Researcher: The target is a DUF2489 domain-containing protein from Comamonadaceae: MHGVDETLRLETKNAVVNTARDLAHRRTPFIEGIRLLAALRFSDSRLENDPDFMLFVAIASETDHHPSPEVRKHCSQAWLEKCDSEALALHEEHLRLVRLACDRLIERFS

The starting binder is a nanobody, numbered sequentially along its chain: QVQLVESGGGLVQAGGSLRLSCAASGSIDDFINMGWYRQAPGKQRELVAAITVFGFIYYADSVKGRFTLSRDNAKNTVYLQMNSLKPEDTAVYYCNVRGERDYWGQGTQVTVSS

Computed backbone of the complex, before any changes:
């Protein structure tokens, strides 16, 4: 009951809750928070096709052309402004739904 | 308060088709996805297909290419078109809406005979 799997499950649980809280309260860049939540599905095989993560997967897929923080150093200013404008618009348009999806994760994994 | 009403289940020969529908009665608050689960005797309930409010659709590998999920936003209704049905598709199919709370239908039986 206290093996490596249980430690990884607890770490995944904490990461999901903390990331969802940061995203819901706008304490993390939108796309970075979305991508982290979508990626946390792979820390536990039972989460890979979990429907409570689907919204984050969908947004990550729609924004897969957005640069990571490391890649941003190599992008034109015009491209960065376009991507950042798209991210802001997407976040504002879906603020309630993103918050709802985050709240479901927080409730479930707390 | 939302109630989900499934219809369209029944008995069909292998290779046949059925169309399931799920209509919400009452007001639907915000939700993140709607979809279908199924449960065969002696097995755990499994996700079959779900659609987000953005139109992103997931299908279980076992049904991909044979089943099509669609949604009529005007009626708050989801449909599951099930083609090329196999005996292993036999199950009770449940509609689900994921919002602040989970809503489940009562289930509709699908039986595929060989």
């Amino acid at each position: 009951m206290h093996g490596v799997d249980e430690t990884l499950r607890l770490e995944t649980k904490n990461a999901v809750v903390n990331t969802a809280r940061d995203l819901a309260h706008r304490r993390t860049p939108f796309i970075e928070g979305i991508r982290l939540l979508a990626a946390l599905r792979f820390s536990d095989s039972r989460l890979e096709n979990d429907p409570d993560f689907m919204l984050f997967v969908a947004i990550a897929s729609e924004t897969d052309h957005h640069p990571s923080p490391e890649v941003r150093k190599h992008c034109s200013q015009a491209w960065l402004e376009k991507c950042d404008s798209e991210a802001l618009a997407l976040h504002e348009e879906h603020l309630r739904l993103v918050r709802l999806a985050c709240d479901r994760l927080i409730e479930r994994f707390s | 308060q939302v109630q989900l009403v499934e219809s369209g289940g029944g008995l069909v020969q292998a290779g046949g088709s059925l169309r399931l529908s799920c209509a919400a009665s009452g007001s639907i608050d915000d939700f993140i996805n709607m979809g279908w689960y199924r449960q065969a005797p002696g097995k755990q309930r499994e996700l079959v297909a779900a659609i987000t409010v953005f139109g992103f659709i997931y299908y279980a590998d076992s049904v991909k290419g044979r089943f099509t999920l669609s949604r009529d936003n005007a009626k708050n209704t989801v449909y599951l078109q099930m083609n090329s049905l196999k005996p292993e598709d036999t199950a009770v199919y449940y509609c689900n809406v994921r919002g602040e709370r989970d809503y489940w239908g009562q289930g509709t039986q699908v039986t595929v005979s060989s």

What is the site like?

Modeller: It is mostly helical. The target's M54, L55, V57, A58, I59, L97, L100 and A101 offer a nonpolar surface, accompanied by charged residues such as D52, R96 and R104. All three binder CDR loops reach it. Every structure and binding outcome here is computed, with nothing measured.

Researcher: The first trial changes F to I at position 54, in the binder's CDR2. What happens?

Modeller: It is predicted to be helpful, and becomes the working design. The phenylalanine lies against the target's L55, I59 and H94. Isoleucine keeps L55 and H94 but trades I59 for A58, so a compact, branched side chain may fit between these helices better than a ring.

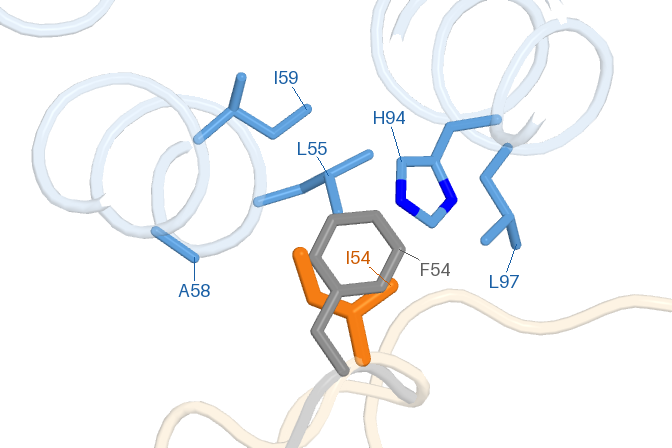
Binder F to I at position 54 near target L55, A58, I59, H94 and L97, with the old side chain gray, the new one orange and target residues blue. In every panel, a dashed line is a polar contact in that particular model; a bond that most other predictions lack is treated as absent in the text.

Researcher: What about D to Q at position 30, in CDR1?

Modeller: That is predicted to be very damaging. Aspartate forms a salt bridge with the target's R96, whereas neutral glutamine only grazes R96 and L100. The charge pairing probably matters, so D30 stays.

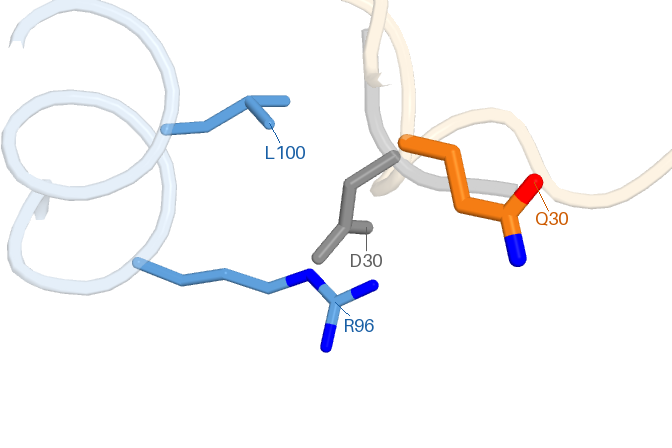
Binder D to Q at position 30, with target R96 and L100.

Researcher: And F to L at position 56, with G to W at position 99?

Modeller: The predicted effect is strongly negative. In the working design, F56 covers the target's V57 and A58, while the backbone of G99, in CDR3, hydrogen-bonds to the target's R104. The variant cannot be placed reliably, and this trial cannot separate the two changes.

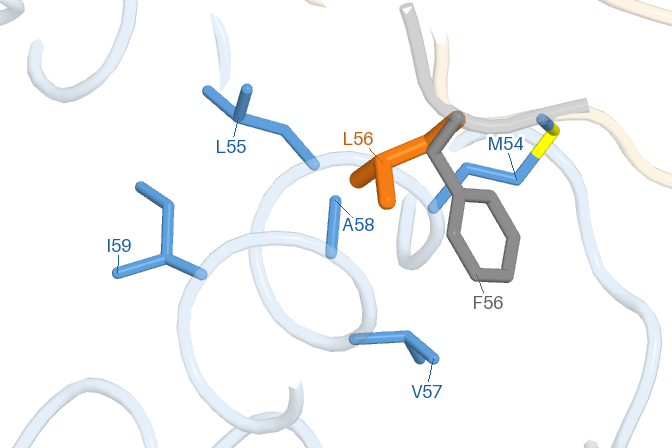
Binder F to L at position 56, laid onto the earlier design's pose, with target M54, L55, V57, A58 and I59.

Researcher: Next come F to W at position 31, E to P at position 100 and D to E at position 102.

Modeller: Together they are predicted to be very harmful, leaving the binding geometry uncertain. The binder's F31 and E100 only brush the target, but D102 has a salt bridge with its R104. A longer acid could misalign that bridge, or proline or tryptophan could distort a loop.

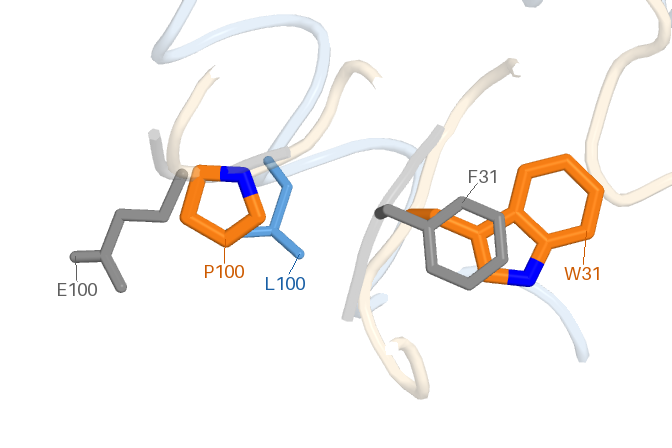
Binder E to P at position 100 and F to W at position 31, with target L100.

Researcher: How do N to E at position 33 and T to P at position 52 fare?

Modeller: The pair is predicted to be highly damaging. The binder's N33 hydrogen-bonds to the backbone of target P51, and its T52 rests on M54. Glutamate, lacking the amide's hydrogen donor, hardly reaches P51, and proline makes no consistent contact. The binder's I54 gains L97, but A50 loses M54, and I54 and F56 both lose A58, suggesting that CDR2 shifts.

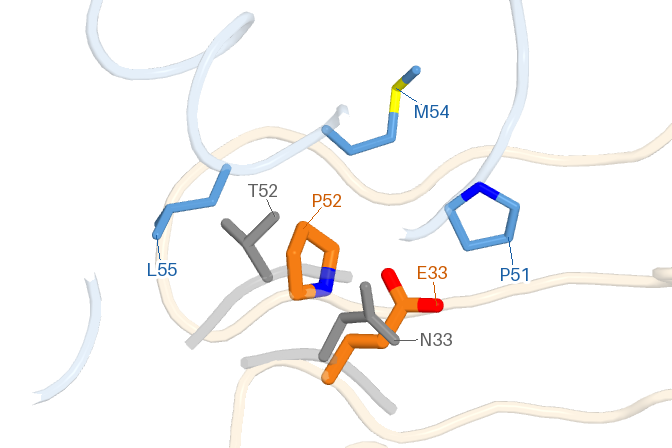
Binder N to E at position 33 and T to P at position 52, with target P51, M54 and L55.

Researcher: Suppose we take T to N at position 52 and I to T at position 54.

Modeller: The predicted effect is sharply negative, with no dependable placement. Both changes add polarity where the binder meets the target's M54, L55 and A58, which plausibly suits that greasy surface poorly.

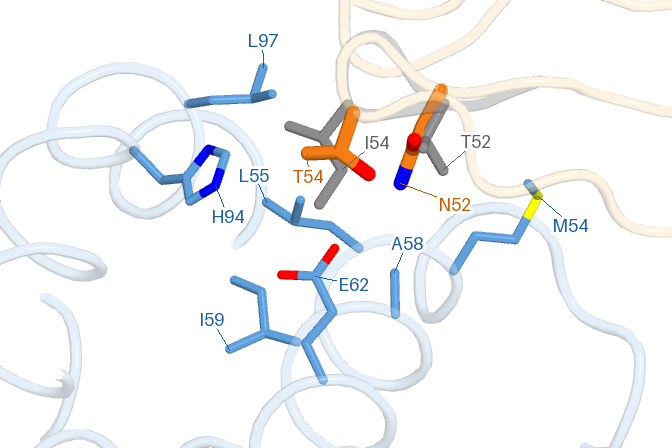
Binder I to T at position 54 and T to N at position 52, with target M54, L55, A58, I59, E62, H94 and L97.

Researcher: What of D to G at position 30, N to Q at position 33 and G to R at position 99?

Modeller: This set is predicted to be very harmful, and its position on the target is unresolved. It removes the acid that pairs with target R96, lengthens the amide that bonds to P51, and puts a positive charge near R104. Any of these could contribute.

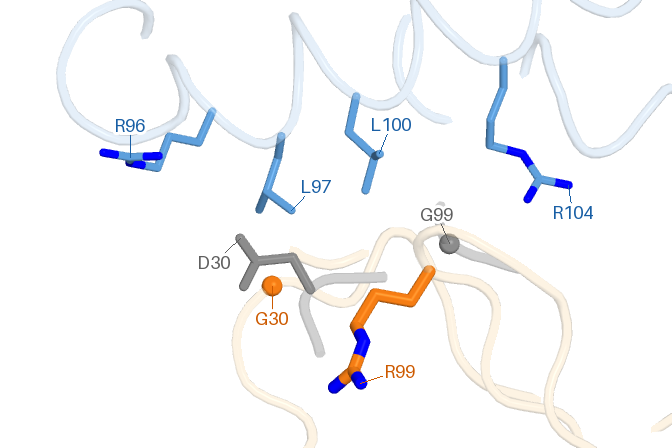
Binder G to R at position 99 and D to G at position 30, with target R96, L97, L100 and R104.

Researcher: Within CDR2, what about I to L at position 51, V to I at position 53 and F to I at position 56?

Modeller: They are predicted to be strongly damaging. Binder position 51 loses its faint touch on target M54, position 53 keeps L97, and position 56 keeps A58 but loses V57. The binder's L47 gains M54 and I54 gains I59, while Y58 loses N49 and R98 loses its packing against R104. These mixed shifts do not clearly explain so large a drop.

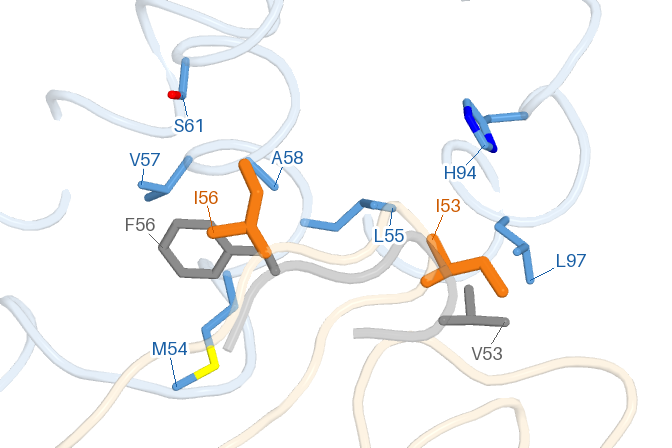
Binder F to I at position 56 and V to I at position 53, with target M54, L55, V57, A58, S61, H94 and L97.

Researcher: And G to W at position 99 alone?

Modeller: Its predicted effect is strongly negative. The backbone hydrogen bond to target R104 disappears, and tryptophan merely skims L100 and R104. The binder also loses the D30 salt bridge to R96, I32's contact with R104 and I54's with L55. The bulky ring probably displaces the binder, and could account for the earlier result with L56.

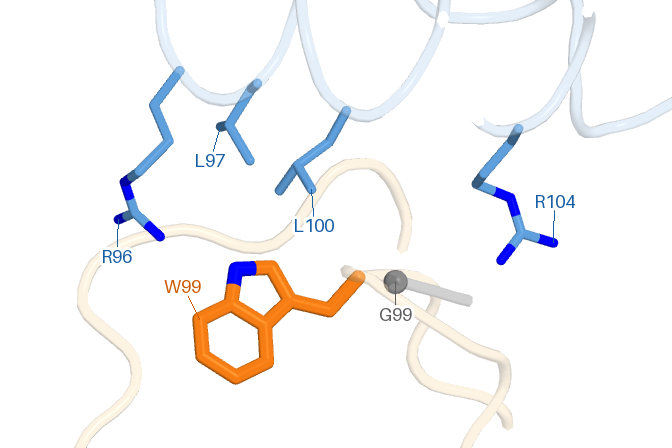
Binder G to W at position 99, with target R96, L97, L100 and R104.

Researcher: Now take I to L at position 32, F to Y at position 56 and Y to F at position 58.

Modeller: The combination is predicted to be advantageous, and all three enter the working design. Binder L32 keeps the target's L100 and A101 and exchanges R104 for L97, a more uniformly nonpolar setting. Y56 keeps A58 and trades V57 for S61, which may suit its hydroxyl. F58 keeps M54 and trades polar N49 for V57. The binder's N33 and L47 also gain M54, though R98 stops leaning on R104. No single change can take the credit.

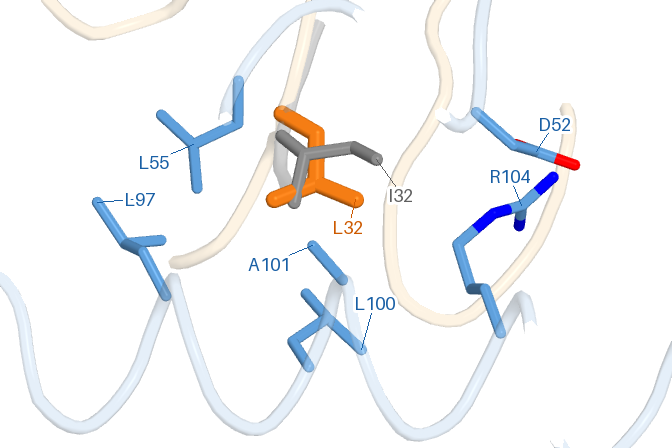
Binder I to L at position 32, with target D52, L55, L97, L100, A101 and R104.

Researcher: What follows from L to I at position 32 with Y to N at position 56?

Modeller: That is predicted to be harmful. Isoleucine loses the target's L97, asparagine keeps A58 but loses S61, and binder N33 comes off M54. Thinner packing is the likely cost, so L32 and Y56 stay.

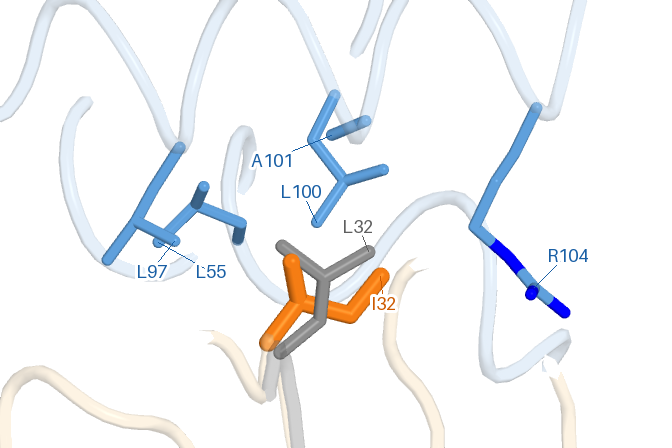
Binder L to I at position 32, with target L55, L97, L100, A101 and R104.

Researcher: How about E to A at position 100, in CDR3?

Modeller: It is predicted to be harmless, with about the same outcome. Either side chain makes only glancing contact with the target's L100 and R104, so this acid seems to add little. The working design keeps E100.

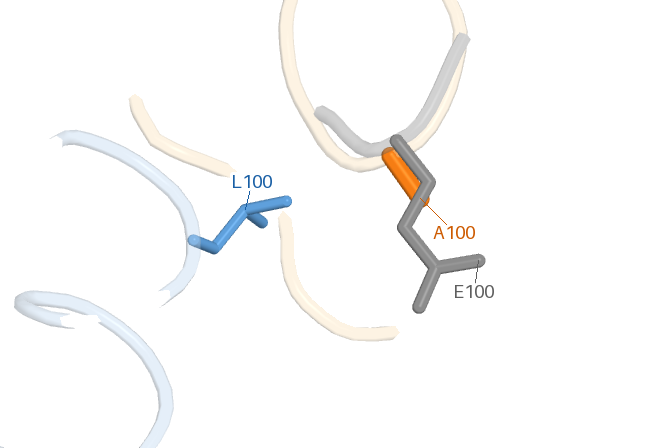
Binder E to A at position 100, with target L100.

Researcher: And L to P at position 32, with Y to K at position 56?

Modeller: The predicted effect is heavily negative. Proline retains the target's L100 but loses L97 and A101, while lysine retains A58 and loses S61. Proline may be too short and restrictive, and flexible lysine may replace a ring poorly.

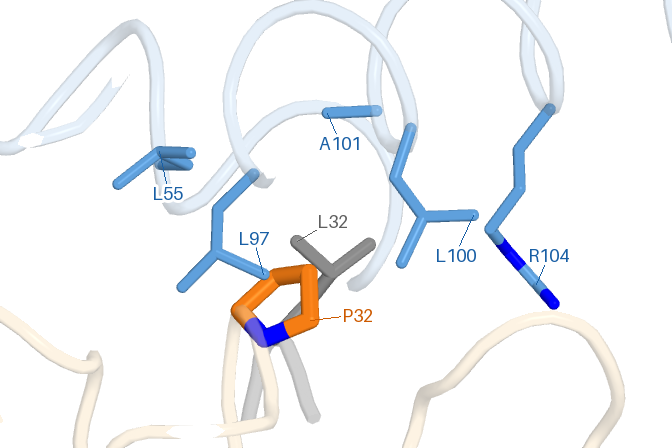
Binder L to P at position 32, with target L55, L97, L100, A101 and R104.

Researcher: What about V to S at position 53 and G to A at position 99?

Modeller: The predicted effect is positive, and both join the working design. Serine has less contact with the target's L97 than valine does. Alanine preserves the backbone hydrogen bond to R104, and binder R98 settles against R104 again. A methyl group might steady CDR3 without tryptophan's bulk, but neither change is isolated.

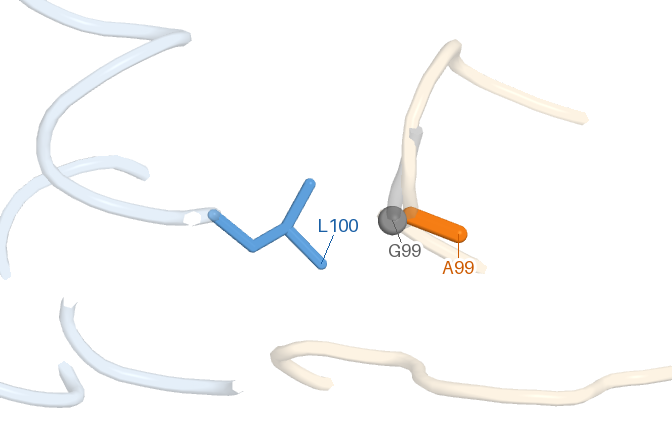
Binder G to A at position 99, with target L100.

Researcher: And R to P at position 98?

Modeller: It is predicted to be severely damaging, with no trustworthy arrangement of the complex. The binder's arginine lies against target P51 and R104 and forms a salt bridge with D52, which apparently helps offset the like charge of R104. Proline cannot make that bridge and may also bend CDR3.

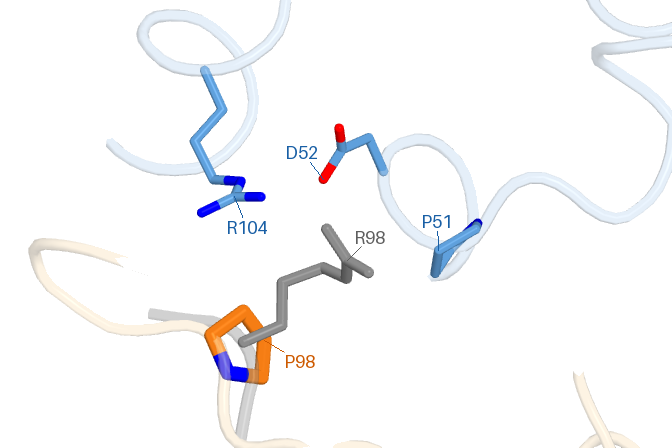
Binder R to P at position 98, laid onto the earlier design's pose, with target P51, D52 and R104.

Researcher: What happens with L to Q at position 32 and N to E at position 33?

Modeller: They are predicted to be very harmful, and the binder's placement becomes uncertain. Glutamine brings polarity to the target's L97, L100 and A101 patch, while glutamate replaces the amide that bonds to P51 and touches M54. Either mismatch could be responsible.

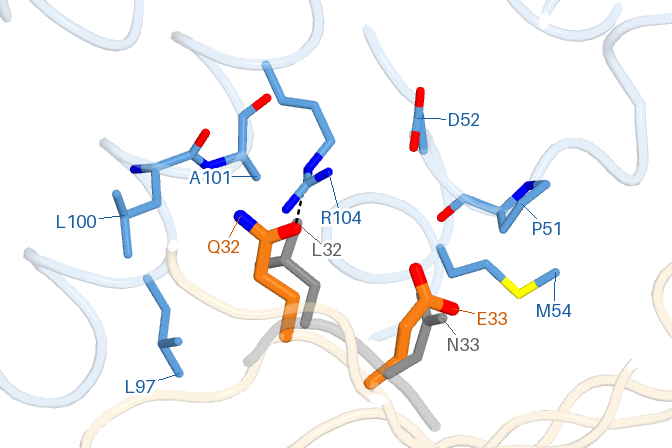
Binder L to Q at position 32 and N to E at position 33, with target P51, D52, M54, L97, L100, A101 and R104.

Researcher: Which design is best overall?

Modeller: The one carrying L32, S53, I54, Y56, F58 and A99. It is predicted to be far better than the start, with a confidently modelled interface.

Its sequence is: QVQLVESGGGLVQAGGSLRLSCAASGSIDDFLNMGWYRQAPGKQRELVAAITSIGYIFYADSVKGRFTLSRDNAKNTVYLQMNSLKPEDTAVYYCNVRAERDYWGQGTQVTVSS

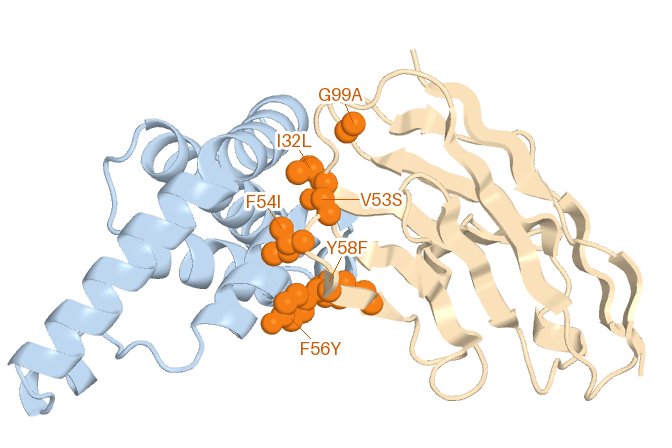
The whole final complex, with the target pale blue, the binder pale orange and side chains that differ from the start as orange spheres.

Researcher: So what does this target want from a binder?

Modeller: The predictions favor close nonpolar packing supported by well-placed charges. Binder L32 covers the target's L97, L100 and A101, and I54 fits against L55, A58 and H94. Aromatic Y56 lies along A58, S61 and E62, while F58 meets V57 and joins A50 and T52 around the target's M54.

Around that core, they favor an acid at binder position 30 for target R96, asparagine at 33 for the P51 backbone, arginine at 98 for D52 and aspartate at 102 for R104. Position 99 suits a small residue whose backbone can bond to R104, while serine at 53 and alanine at 100 are accommodated.

The clearest things to avoid are losing the charge at 30, bulk at 99 and proline at 98. Polar replacements at 32 or 54, prolines at 32 or 52 and loss of the ring at 56 also look unfavorable, though that evidence comes only from combined changes.